The starting design is a 78-residue helical minibinder that lays its first, second and fourth helices against a mostly helical patch of its target, a recombination protein O N-terminal domain-containing protein from Mycoplasmopsis felis. All structures and binding effects described here are computed, not measured.

Target sequence: MINGIVLEIHQTGENDFLVSFFTSNDLLTLYTQGLNKQTSKNRNNLQIGSIVEIEYFKARLKDKIGRMKKVNLLVNISLIDIKINLFVSDIVKLFKNINQKNHLYNEYLTHIKKINQDNVDLFLAYFYAQAHYLFWCPT

Starting binder sequence: DFVSEVLRLARRNPRFGRYFRIFLRYAFRALKRGETDYDDFIRDFSRRSGFDPREDRFFNRLFRRLFDEFRDFVREIA

On binder helix 1, V3, S4 and L7 gather around target D121, while R11 forms a salt bridge with target D90. Helix 2 puts L24 on target A125 and F28 on target A125, Y126 and A129. Helix 4 spreads F70, F73 and I77 over a largely hydrophobic surface formed by target H111, L122, F123, A125 and Y126.

The first candidate combines S4A and R11K in helix 1 and is predicted to strengthen binding. Position 4 gives up its hydrogen bond and only grazes target D121, while position 11 trades the salt bridge for a glancing contact with target W136. Elsewhere, binder K32 gains a hydrogen bond to target Y126. That may offset the losses, but neither mutation can be credited alone. Both are carried forward.

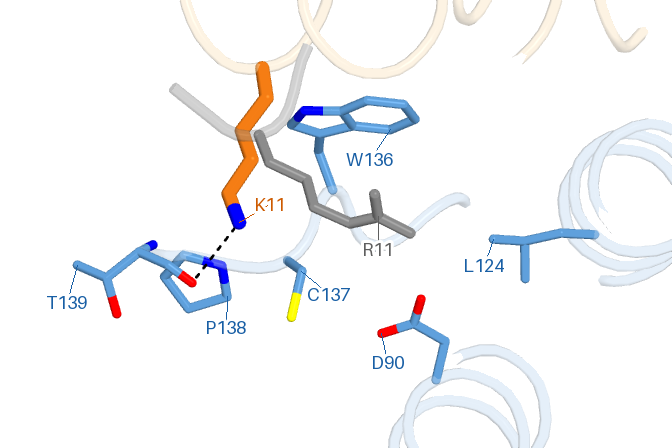
R11K, with the old side chain in gray, the new one in orange and target residues, including D90, L124 and W136, in blue. Dashes in these pictures mark polar contacts in a single prediction; the discussion ignores those that don't recur across predictions.

With R25G in helix 2, predicted affinity rises. Arginine and glycine both merely brush target A129 and H132, but the binder shifts its pose. Its F28 leaves target A125 for Q130 and Y133, and its R29 also settles on Y133, while the K32 hydrogen bond and the contact of F70 with target L122 disappear. Removing the long side chain may let helix 2 seat more comfortably. This becomes the running best.

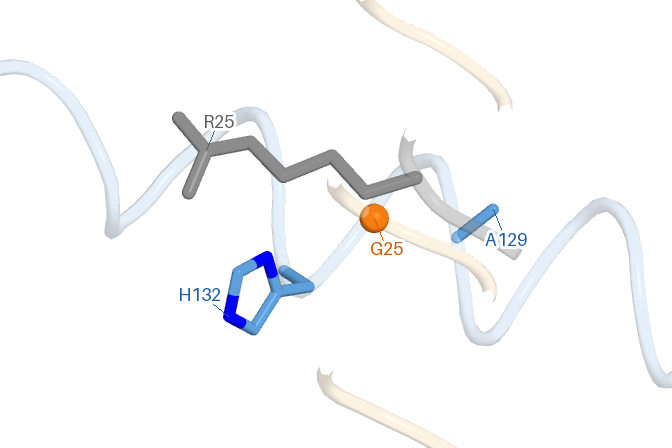
R25G beside target A129 and H132.

Pairing Y26F with K32M, both in helix 2, gives a much poorer predicted binder. Either ring at position 26 rests on target W136, whereas methionine loses the lysine's faint contact with target Y133. Binder F28 comes away from target Q130 and Y133, and binder F70 exchanges target Y126 for L122. Disturbed packing may be the cost, though this candidate cannot separate the mutations, and both are dropped.

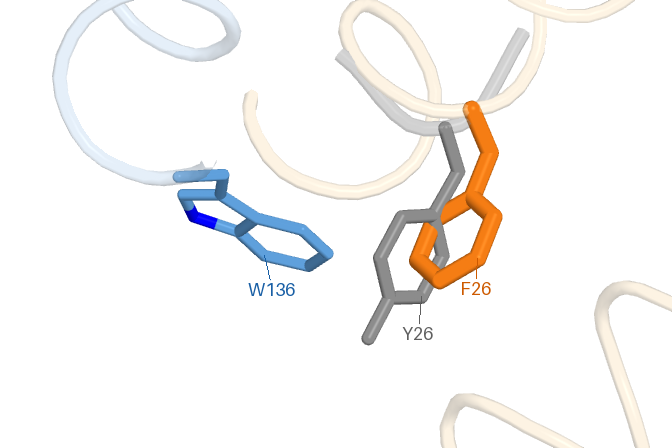
Y26F next to target W136.

The modelled interaction gets far weaker with K11Y and F28Q together. In the running best, binder K11 now forms a salt bridge with target D90; tyrosine lacks the charge and finds no stable partner. Glutamine at 28 replaces packing against target Q130 and Y133 with a hydrogen bond to Q130. Helix 4 also loses contacts, F70 with target A125 and V74 with target Y126. Lost charge, lost hydrophobic surface or both could be responsible, and the pair is discarded.

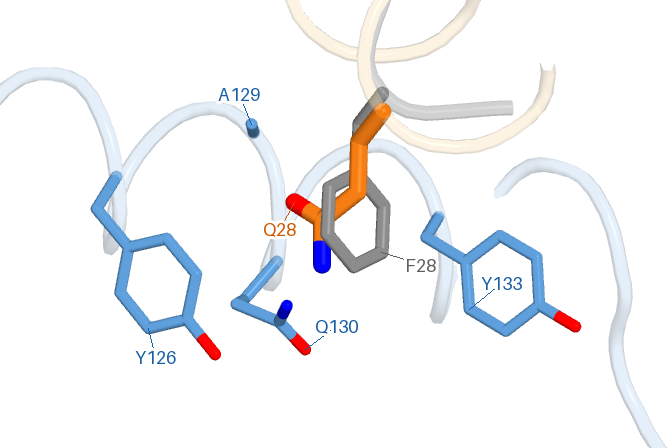
F28Q among target Y126, A129, Q130 and Y133.

F28L on its own is predicted to strengthen binding. Where phenylalanine lay against target Q130 and Y133, leucine lies against A129 and Q130. A smaller, branched hydrophobic side chain plausibly fits more closely over the small alanine. The mutation joins the running best.

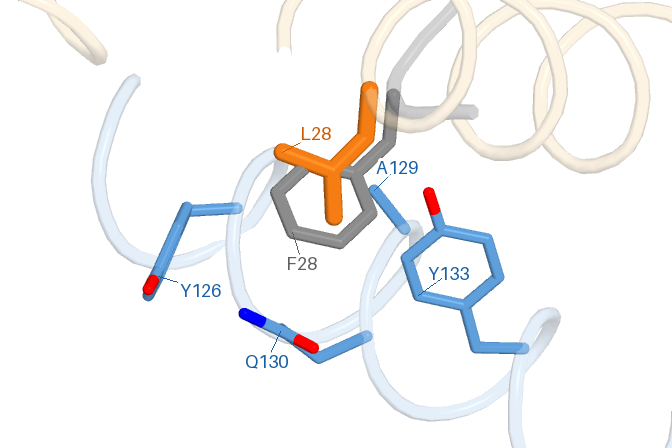
F28L with target Y126, A129, Q130 and Y133.

Predicted affinity falls steeply with F73K in helix 4. The phenylalanine sat against target L122, F123 and Y126, and with lysine the binder can no longer be placed reliably. There are no new contacts to interpret, but a flexible, charged side chain is probably a poor substitute for a ring in this greasy site. F73 stays.

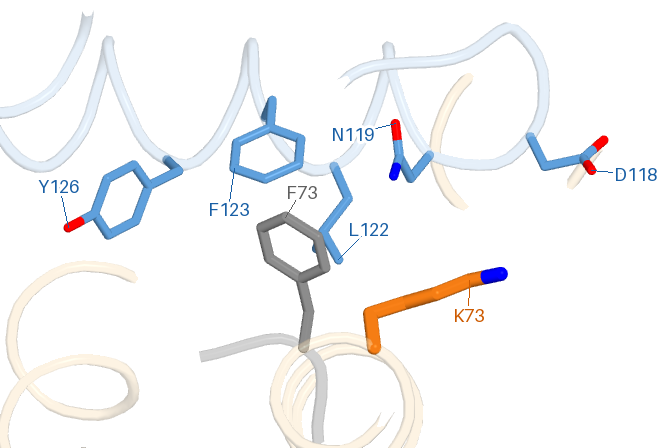
F73K near target L122, F123 and Y126.

Y26F, this time alone, leaves predicted affinity about the same and is not kept. The ring still lies on target W136, so the hydroxyl seems dispensable. This points to K32M, or the combination, as the source of the earlier loss, although position 28 has changed since then.

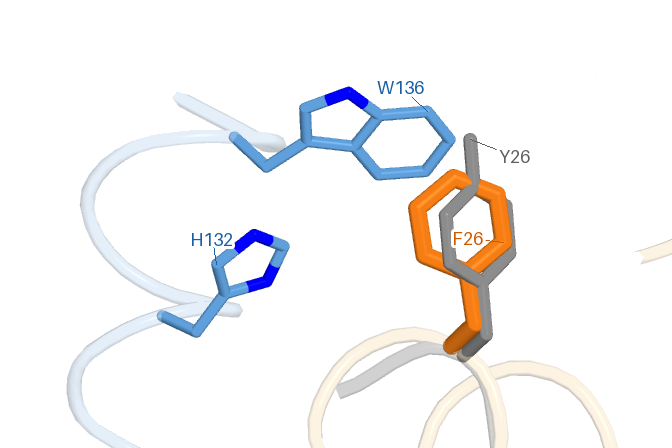
Y26F with target H132 and W136.

Reversing a charge on helix 2 with R29D makes no appreciable difference to modelled binding. Aspartate leans on target Y133 as arginine did, suggesting that this contact does not depend on charge. The running best keeps R29.

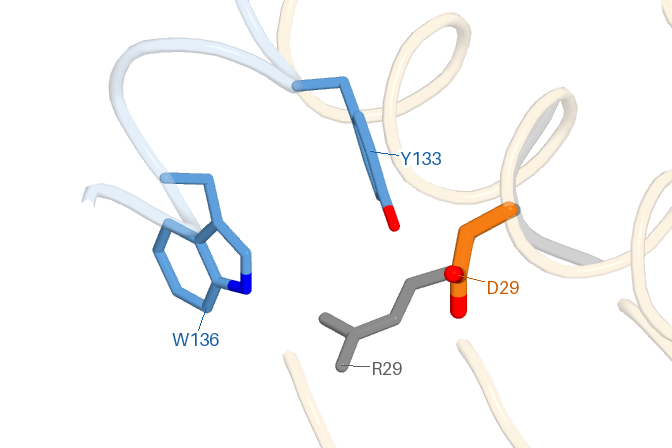
R29D beside target Y133 and W136.

The F20S candidate is about as good a predicted binder as the running best. This helix 2 phenylalanine touched target Y128, and serine makes no lasting contact, so that aromatic pairing apparently contributes little. The mutation is not adopted.

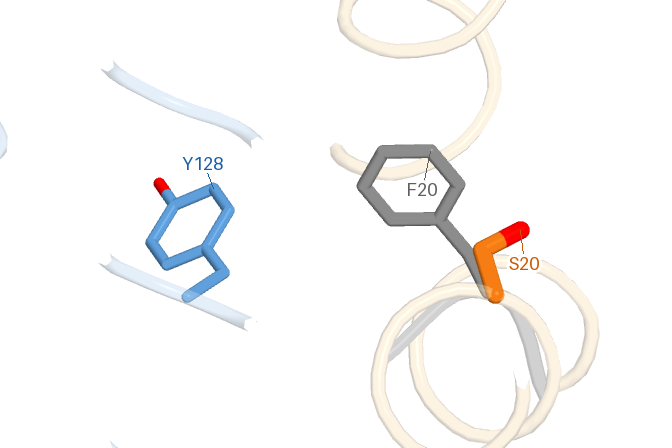
F20S next to target Y128.

On helix 1, L7M leaves the modelled interaction essentially unchanged. Leucine contacts target D121, L124 and Y128; methionine keeps the last two and swaps D121 for A125. A similarly sized hydrophobic residue seems to do the same job, and leucine remains.

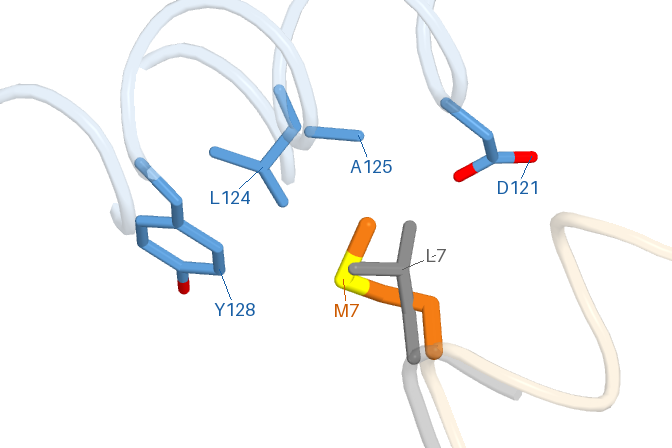
L7M among target D121, L124, A125 and Y128.

Predicted affinity holds level with K32R. Lysine skims target Q130 and Y133, and arginine skims Y126 and Q130. Both keep a positive charge at the rim of the interface, which may be why the exchange matters little. K32 is retained.

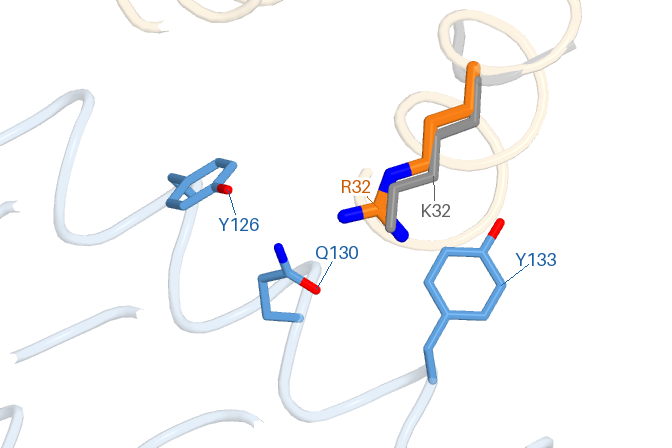
K32R near target Y126, Q130 and Y133.

L7I has no clear effect on predicted binding and is set aside. Isoleucine keeps leucine's contacts with target D121 and L124 but loses Y128. As with F20S, giving up a contact to that tyrosine appears to cost little.

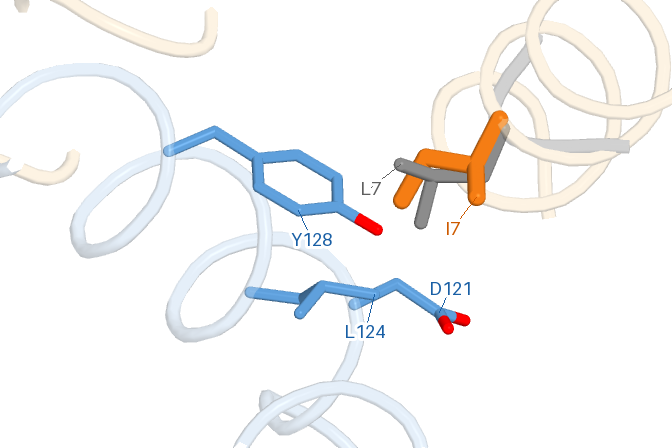
L7I with target D121, L124 and Y128.

Neutralizing a helix 4 charge through E69Q leaves predicted affinity roughly where it was. Glutamate and glutamine each make only a marginal contact with target L122, so the charge probably plays little part. The running best is unchanged.

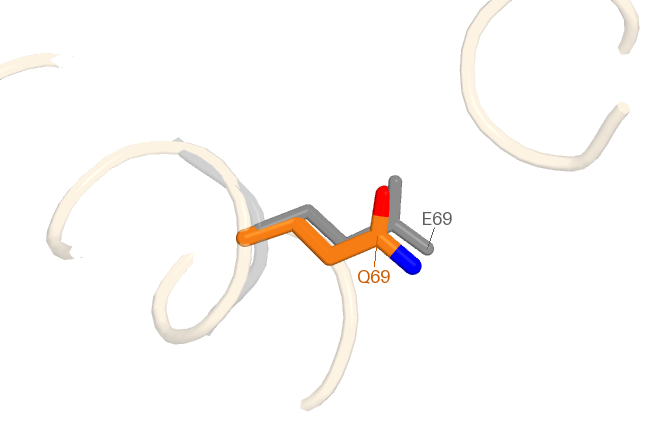
E69Q, with no target residue close enough to be drawn.

L28G is predicted to weaken binding greatly and is rejected. Leucine covered target A129 and Q130, whereas glycine scarcely reaches A129 and Y133. Binder L24 picks up target Y128, and binder Y26 loses target W136. The likely problem is the missing hydrophobic side chain, perhaps compounded by a second glycine loosening helix 2.

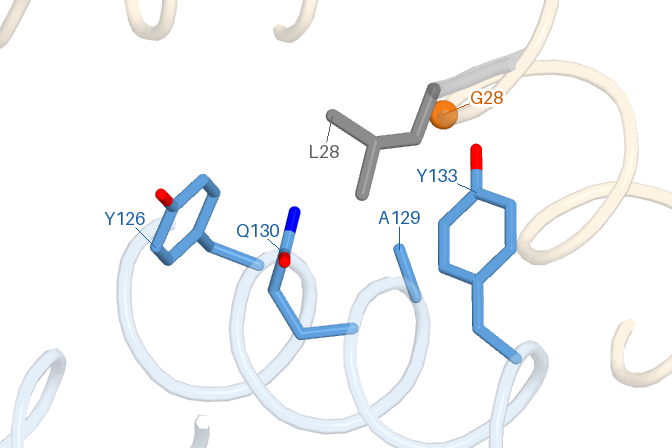
L28G facing target Y126, A129, Q130 and Y133.

Enlarging a helix 4 ring with F70W makes the modelled interaction much weaker. Tryptophan meets the same target residues as phenylalanine, A125, Y126 and A129, while binder Y26 again loses target W136. The extra bulk may strain the fit, but the contacts do not clearly explain so large a drop. F70 stays.

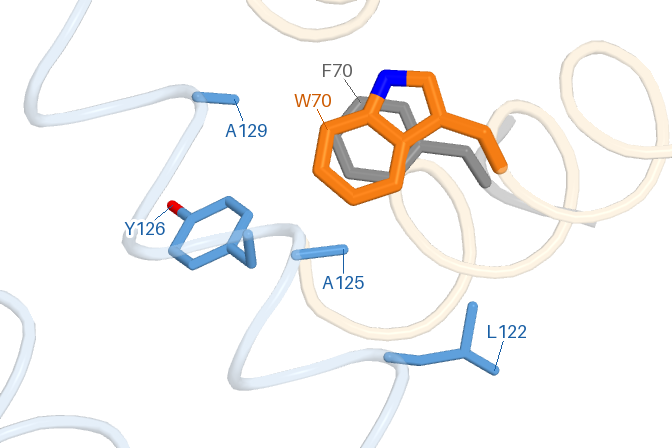
F70W among target L122, A125, Y126 and A129.

F73H yields a far poorer predicted binder and is dropped. In place of phenylalanine's packing against target L122, F123 and Y126, there is no trustworthy bound arrangement. Taken with the lysine result, this suggests that the site needs a substantial nonpolar surface, which the smaller, polar histidine ring cannot supply.

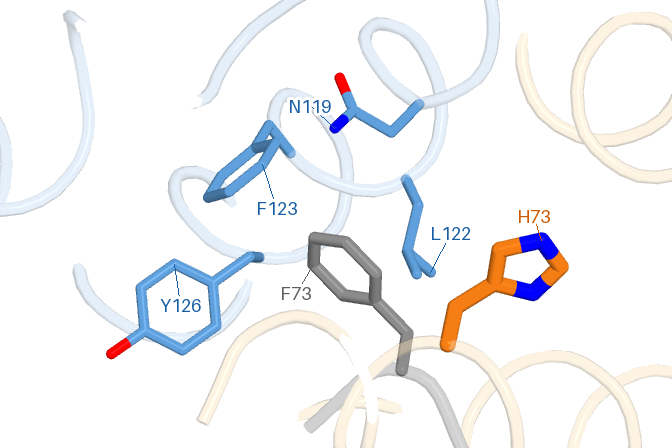
F73H near target N119, L122, F123 and Y126.

With R29E, predicted affinity hardly moves, and arginine is retained. The contact with target Y133 fades to a light touch, and binder Y26 loses target W136. Position 29 thus tolerates either acidic residue, and losing the W136 contact is probably not enough to explain the L28G and F70W results.

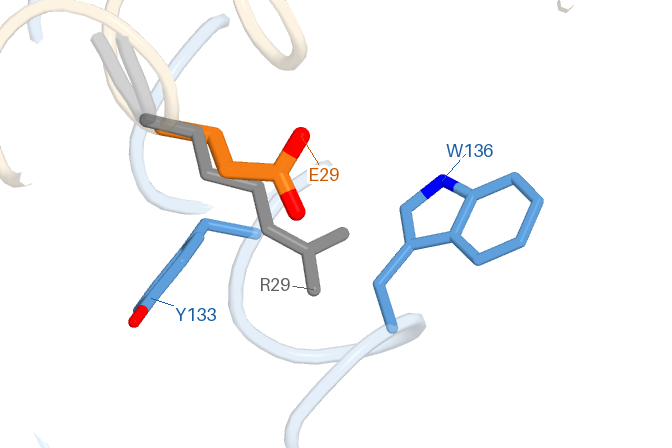
R29E beside target Y133 and W136.

A4V in helix 1 is predicted to weaken binding sharply, so alanine stays. Alanine only grazed target D121, whereas valine presses against it. A branched, nonpolar group may crowd the carboxylate without offering the hydrogen bond that serine did, and valine also suits a helix less well than alanine.

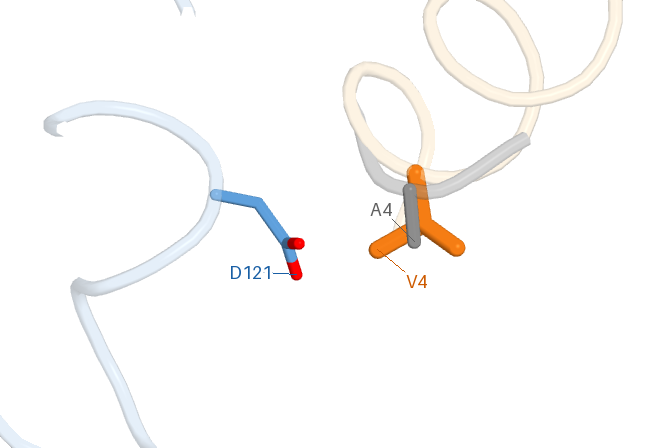
A4V next to target D121.

The best design overall carries S4A, R11K, R25G and F28L. It is a far better predicted binder than the start, and its interface is modelled with confidence.

Final binder sequence: DFVAEVLRLAKRNPRFGRYFRIFLGYALRALKRGETDYDDFIRDFSRRSGFDPREDRFFNRLFRRLFDEFRDFVREIA

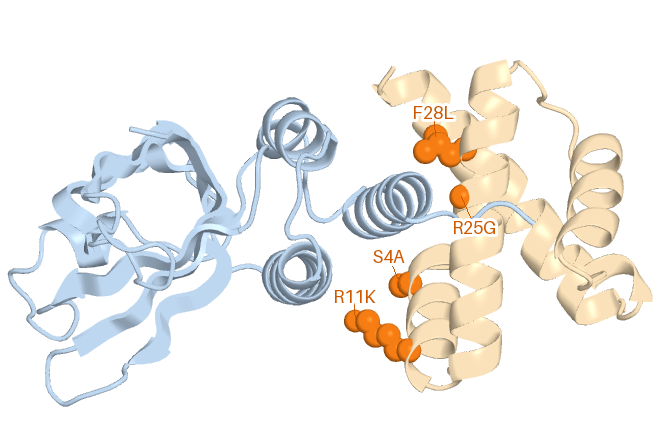
The final complex, with the target in pale blue, the binder in pale orange and side chains that differ from the start as orange spheres.

The predictions favor a binder that covers the target surface from L122 to Q130 with well-fitted hydrophobic side chains. On binder helix 4, that means phenylalanine at 73 against target L122, F123 and Y126, and phenylalanine at 70 over target A125, Y126 and A129. On helix 2, leucine is the best residue tried at 28, in a design with glycine at 25. Binder V3, L24, V74 and I77 complete the packing, though none was varied.

On helix 1, the favored arrangement is a small residue at 4, a medium hydrophobic one at 7 and lysine at 11 within reach of target D90. Binder positions 20, 26, 29, 32 and 69 tolerate the single mutations tried, although removing the charge at 32 remains suspect. The predictions argue against polar or charged residues at 73, a larger ring at 70, stripping the side chain from 28 and adding branched bulk at 4.